# Side-chain replacements in a minibinder against a chitooligosaccharide deacetylase

A site built largely from loops poses a mixed chemical problem: a binder must cover aromatic rings, satisfy exposed backbone groups and accommodate charges of both signs. Here the site lies on a chitooligosaccharide deacetylase from Rhodospirillales, and its partner is a 64-residue minibinder. All structures and outcomes are computed predictions, not laboratory measurements.

Target sequence: MILLLVSALAAPAAWGQGGTPVLAYHRFDPTTPGPTTITTPVFERQLDWLDAHGIKVVPLQSVVEAVRGGERPTEAVGPAAAITVDDGHVSVYTQLYPVILRRHVPVTLFIYPSAISNAAYALTWEQLAEMVRSGLVDVQSHTYWHPDFRKERARRTPDDYRAFVNSQLVRSKAALERHLGVKVDLLAWPFGVIDADLQSAAEHAGYRAAFAYEGGLAAPGVLPYAIPRIPVSNQARDTAFAALLAQAPEKRDHPR

Starting binder: MKIRIRIIIDRSSDSETHYIAQRLKEELTEVFPDKSVTSKMSDANGNPNIAEIEFTITDDKEEE

Backbone model:
Amino acid sequence: MILLLVSALAAPAAWGQGGTPVLAYHRFDPTTPGPTTITTPVFERQLDWLDAHGIKVVPLQSVVEAVRGGERPTEAVGPAAAITVDDGHVSVYTQLYPVILRRHVPVTLFIYPSAISNAAYALTWEQLAEMVRSGLVDVQSHTYWHPDFRKERARRTPDDYRAFVNSQLVRSKAALERHLGVKVDLLAWPFGVIDADLQSAAEHAGYRAAFAYEGGLAAPGVLPYAIPRIPVSNQARDTAFAALLAQAPEKRDHPR
Amino acid sequence: MKIRIRIIIDRSSDSETHYIAQRLKEELTEVFPDKSVTSKMSDANGNPNIAEIEFTITDDKEEE
Repeated sequence: MILLLVSALAAPAAWGQGGTPVLAYHRFDPTTPGPTTITTPVFERQLDWLDAHGIKVVPLQSVVEAVRGGERPTEAVGPAAAITVDDGHVSVYTQLYPVILRRHVPVTLFIYPSAISNAAYALTWEQLAEMVRSGLVDVQSHTYWHPDFRKERARRTPDDYRAFVNSQLVRSKAALERHLGVKVDLLAWPFGVIDADLQSAAEHAGYRAAFAYEGGLAAPGVLPYAIPRIPVSNQARDTAFAALLAQAPEKRDHPR
Repeated sequence: MKIRIRIIIDRSSDSETHYIAQRLKEELTEVFPDKSVTSKMSDANGNPNIAEIEFTITDDKEEE
């Protein structure tokens, strides 16, 4: 008997029982990896691994329902995973989108609108609209222009900071809804900067959930405006990928 | 009068470079409150690891 085979078939006890992995990606490339760039063959290998282990990729909204204490128990959400991609890099359209169309995989994009149809690295509004029309791509907020809120807090009076935060959150939601005709009520925090004031601001701006950069599995009991995610690198293959998915949820009032 | 400012950033992430561009645009708008300040971001010489941010500062506010 091969112990490696038994380990590969047996999910860790906490996996799928107490939480859902929300995977975080940034860039895609057909051949060249980087610190935030995954190659498309490795990404497809990760999808194959999920399929082989009976893990369904679900819309992020399903994970949010479970975390917010909906009628479904956490075990009914597992074995599931969600895929999220930050920043709106053009490789989402050129590299990721053909893969998810072929494989019928839902994904959520966290977008800061100020870059769209403006920065050379970024998607266009037309590309975003096409992906939304596929029914597989949900577009959600990454604030208006991706500020570092810790740095902005340090340089502003308390009142000016609160107005600045509100503007970033409200303008992003409004711009995305206007351009794409979609409902935007999910947010990912720029640079993973979160505190209690930011969480309160997101709730008041009309978001129903917000996501951290890291911190493990999305489980009941996590803060709904600091839901953990799992950053994914090109090295996360086979057992390394399995180890990422087994991370326990992290509960913090003020992550980072 | 037209002022062009070019900034080159090595090993930038997309979001860090975008934040720098927006931060600097705010500062330039404060320095030149009666002028139009626009920005554009590209890859320097086609290299995706090197960002170029170009600010254009002009007297004509009517175009914005």

The binder's first helix runs past target Y112, W145 and H146 toward R155 and R156, while its second strand meets the target loop from N118 to Y121. Each variant is made from, and compared with, the best design so far, called the baseline. Replacements are always in the binder.

## D14T, S15P, M41I and S42T

In the helix, D14 forms a salt bridge with target R27 and touches Y121, while S15 lies against Y112 and H146. In the strand, M41 contacts target A119 and Y121 and pairs its backbone with A120, which S42 grazes. The variant is predicted to destabilize the complex and is set aside. P15 reaches target D87, but T14 loses the salt bridge and I41 leaves Y121. These losses may outweigh new contacts made by binder S13.

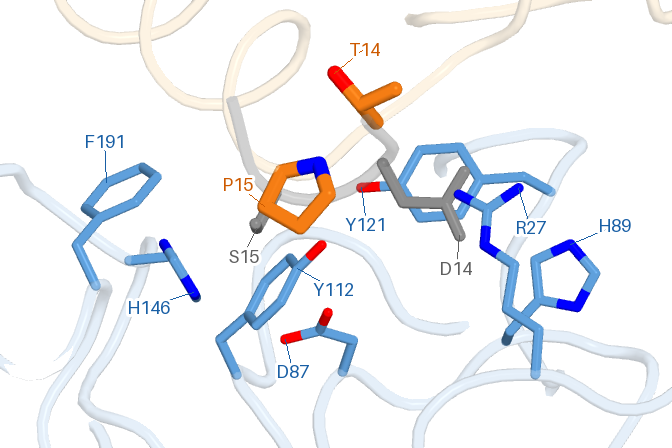
S15P and D14T near target R27, D87 and H146, with old side chains gray, new ones orange and target residues blue. These views use one predicted model apiece and draw its polar contacts as dashes; only those that persist from model to model count as bonds in the text.

## H18N and Q22H

Helix residue H18 sits among target Y112, S114, A115 and W145, hydrogen bonding to S114, and Q22 rests on W145. The pair is computed to be roughly neutral, so the baseline stands. H22 keeps the tryptophan contact, while N18 gives up packing and the S114 bond for a bond to the W145 backbone, perhaps an even trade.

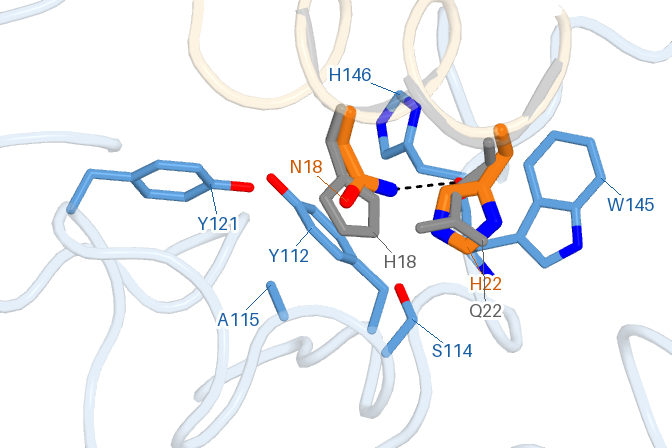
H18N and Q22H beside target Y112, S114 and W145.

## S15P and Q22F

S15 touches target Y112 and H146, and Q22 touches W145. Replacing both is expected to enhance affinity, and this variant becomes the baseline. P15 lies against target D87 and H146, while F22 spans S114 and W145. Proline may stiffen the start of the helix and phenylalanine may cover more surface, but their effects are not separated.

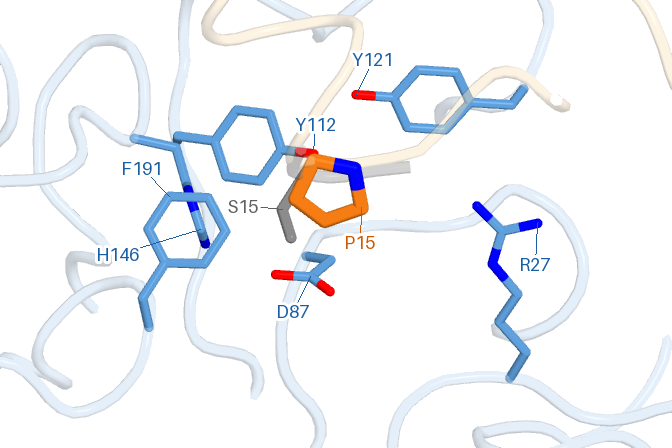
S15P with target D87, Y112 and H146.

## S13W, D14F, H18Y and M41F

Loop residue S13 has no lasting target contact, and D14 now only brushes target R27 and Y121. H18 bonds to target S114, and M41 covers A119 and Y121. The set is computed to be strongly unfavorable and is discarded. No reliable binding arrangement emerges, so crowding by the larger rings is only a conjecture.

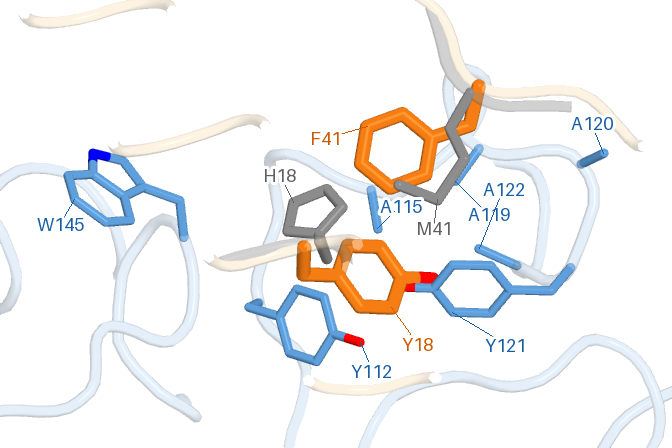
H18Y and M41F overlaid on the baseline pose, near target Y112, Y121 and W145.

## Y19I, F22V, S39R and K40S

Helix residue Y19 lies across target W145, P147, D148 and E152, hydrogen bonding to E152. F22 meets target S114 and W145, while strand residues S39 and K40 skim N118. Affinity is expected to fall sharply, and the baseline is retained. The binder shifts, I19 reaches only target W145 and H146, and P15 leaves D87 and H146. Isoleucine lacks tyrosine's reach and hydroxyl, which plausibly help position the helix.

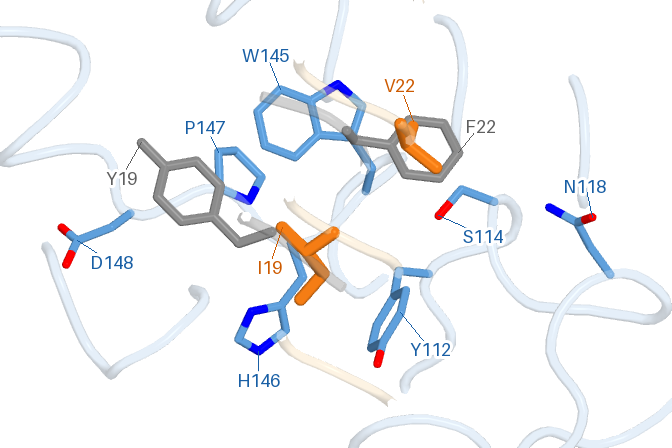
Y19I and F22V near target S114, W145 and P147.

## E16Y, H18V, Y19K and E26L

Along the helix, E16 grazes target F191, H18 and Y19 bond to S114 and E152 respectively, and E26 touches W145 and pairs with R156. This variant is predicted to destabilize the complex severely and is dropped. It cannot be placed with confidence; removing several polar interactions at once is a possible cause.

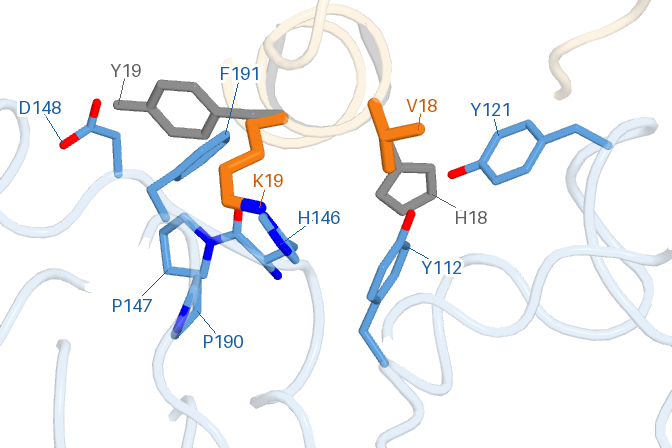
Y19K and H18V superimposed on the baseline pose, with target Y112, P147 and D148.

## S13I, D14T, E16D and H18D

S13 makes no steady contact, D14 lightly touches target R27 and Y121, and E16 skims F191. H18 nests between target Y112, S114, A115 and W145. The replacements are computed to be highly unfavorable and are not kept. The pose is uncertain, although a charged aspartate at position 18 could be costly to bury.

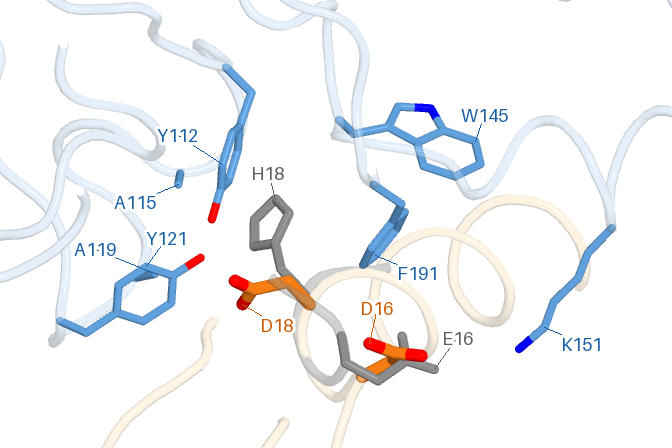
H18D and E16D laid onto the baseline pose, near target Y112, W145 and F191.

## F22Q and S39F

F22 contacts target S114 and W145, and S39 brushes N118. Predicted affinity is essentially unchanged, and the baseline keeps F22 and S39. Q22 still meets target W145, while F39 gains nothing. The earlier improvement may therefore owe more to P15 than to F22, though S39F clouds the comparison.

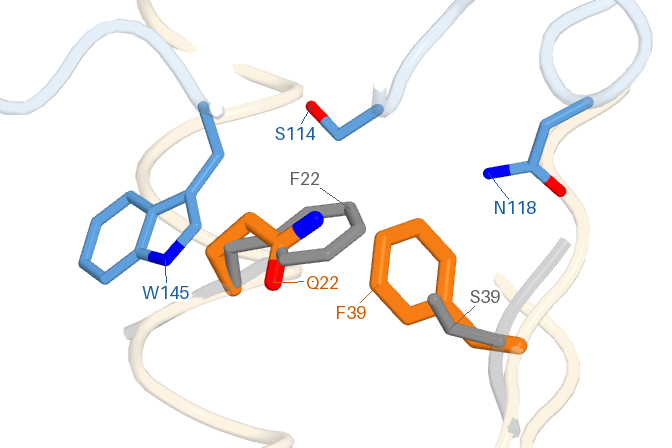
F22Q and S39F with target S114, N118 and W145.

## D14I, F22Y, E26F and D43S

D14 grazes target R27 and Y121, and strand residue D43 grazes A120. F22 and E26 both touch target W145, with E26 also bridging to R156. The variant is expected to reduce affinity greatly and is abandoned. No dependable pose explains this, but phenylalanine at position 26 cannot preserve the salt bridge.

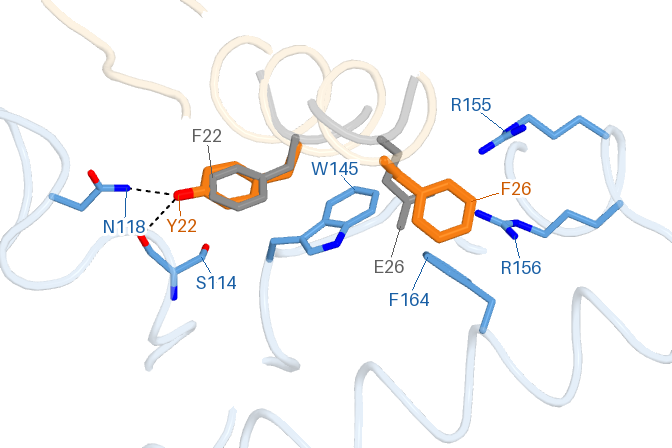
F22Y and E26F near target W145, R155 and R156.

## H18N, M41I, D43Y and E54T

H18 bonds to target S114, M41 lies along A119 to Y121, and D43 skims A120. E54, in the third strand, has no steady target partner. Together the replacements are predicted to stabilize the complex, and all enter the baseline.

N18 hydrogen bonds to both target S114 and the W145 backbone. I41 pairs its backbone with target N118 and A120, Y43 covers A120 and Y121, and D14 gains a backbone hydrogen bond to Y121. Helix and strand both appear better seated. H18N and M41I each appeared earlier without a net gain, so any benefit may depend on their surroundings.

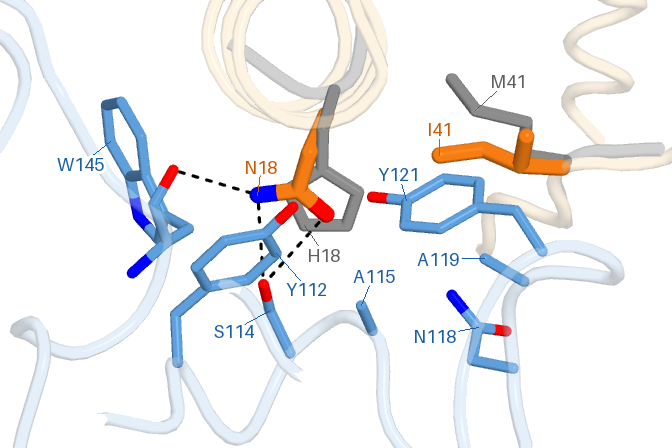
H18N and M41I with target S114, N118, Y121 and W145.

## N18Q, E26K and Y43M

N18 links target S114 and the W145 backbone, E26 pairs with R156, and Y43 rests on A120 and Y121. The computed effect is strongly unfavorable, leaving the baseline in place. Q18 bonds to target S114 and Y121 but misses W145, K26 disengages, and M43 scarcely reaches A120. A positive charge near the target's arginines probably compounds these losses.

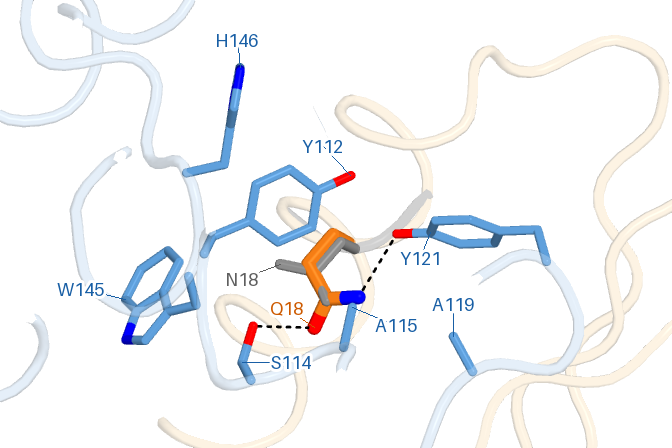
N18Q among target S114, Y121 and W145.

## N18L and S42A

N18 touches target Y112 and bonds to S114 and W145, whereas S42 only brushes A120. This pair is predicted to destabilize the complex markedly and is rejected. L18 contacts target Y112 and W145 without hydrogen bonding, and P15 loses D87 and H146. Since A42 remains peripheral, the missing amide at position 18 is the likelier cause.

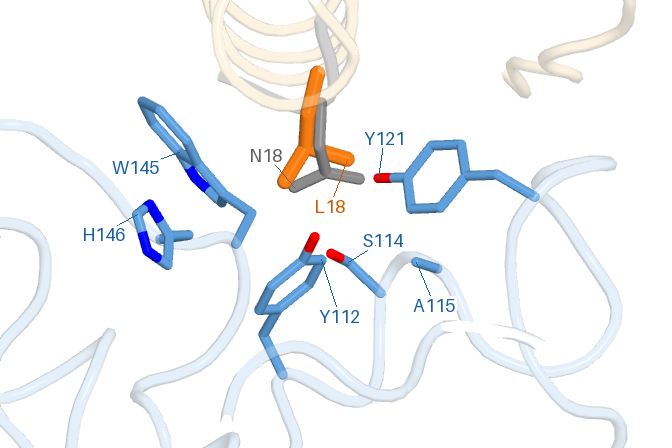
N18L beside target Y112, S114 and W145.

## D14E, Y19S, R23Y and E27Q

D14 and E27 form salt bridges with target R27 and R155 respectively. Y19 stretches from target W145 to E152, and R23 sits near the like charges of R155 and R156. A large reduction in affinity is expected, so the baseline holds. E14 preserves its contacts and Y23 gains target W145 and R155, but S19 loses P147, D148 and E152, and Q27 disengages. Relieving repulsion apparently cannot repay those losses.

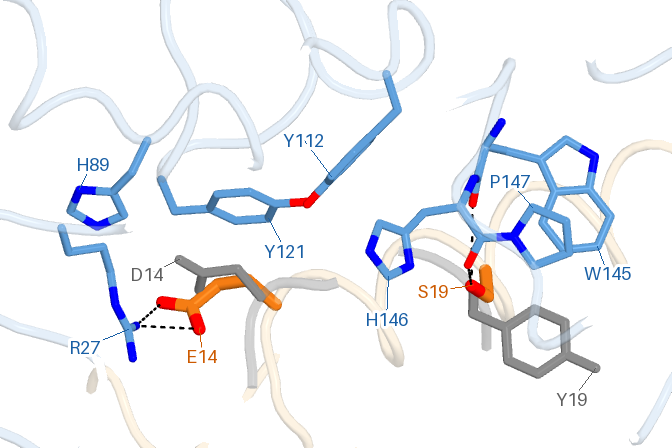
Y19S and D14E with target R27, Y121, W145 and H146.

## D14N, E26D, I41M and Y43F

D14 and E26 pair with target R27 and R156, while I41 and Y43 line the loop from N118 to Y121. The replacements are computed to be unfavorable and are not adopted. Both salt bridges disappear and M41 loses target N118 and Y121, whereas F43 packs as tyrosine did. Charge, reach and branching may thus matter even between similar residues.

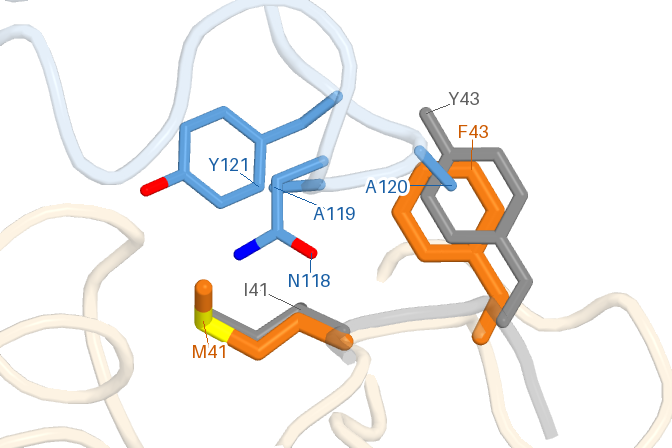
I41M and Y43F along target N118, A119, A120 and Y121.

## L24I, S39A and S42G

Helix residue L24 makes no persistent target contact, while S39 and S42 graze target N118 and A120. The variant is expected to enhance affinity and is carried forward. A39 gains a backbone hydrogen bond to target N118 as I41 loses its own, and I24 and G42 add no contacts. This exchange does not clearly explain the gain.

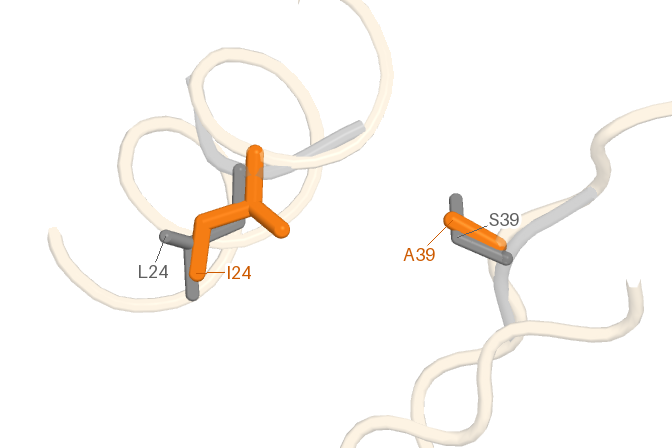
S39A and L24I, with no target residue near enough to be drawn.

## The resulting design and the target's preferences

The last variant is the best overall and is predicted to form a much more stable complex than the starting binder. It carries S15P, H18N, Q22F, L24I, S39A, M41I, S42G, D43Y and E54T.

Final binder: MKIRIRIIIDRSSDPETNYIAFRIKEELTEVFPDKSVTAKIGYANGNPNIAEITFTITDDKEEE

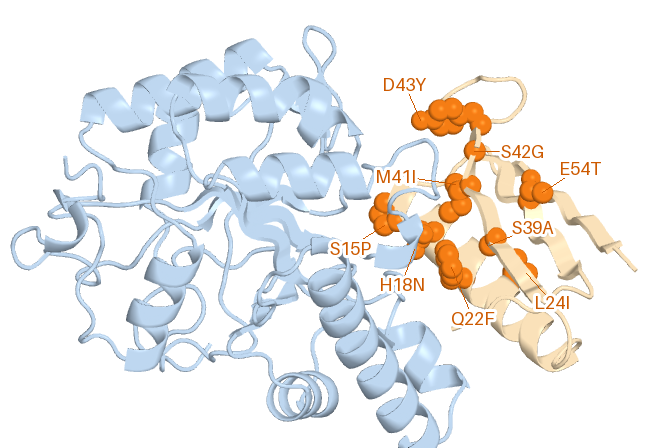
The final complex, with the target pale blue, the binder pale orange and side chains that differ from the start as orange spheres.

Because replacements always come in groups, preferences at single positions remain inferences. The predictions favor a helix anchored by a compact, neutral hydrogen-bonding residue at position 18, such as asparagine facing target S114 and W145, and by tyrosine at 19, reaching across P147 to E152. Proline suits position 15, while position 22 seems to accept either phenylalanine or glutamine against target W145. Acidic residues at 14, 26 and 27 complement target R27, R156 and R155, with glutamate's length apparently useful at 26.

Along the strand, the predictions favor backbone hydrogen bonds to target N118 and A120, supported by isoleucine at 41 and an aromatic ring at 43, with small residues accepted at 39 and 42. They disfavor variants that put a bulky, aliphatic or acidic residue at 18, remove the tyrosine at 19, or give up the salt bridges flanking this core.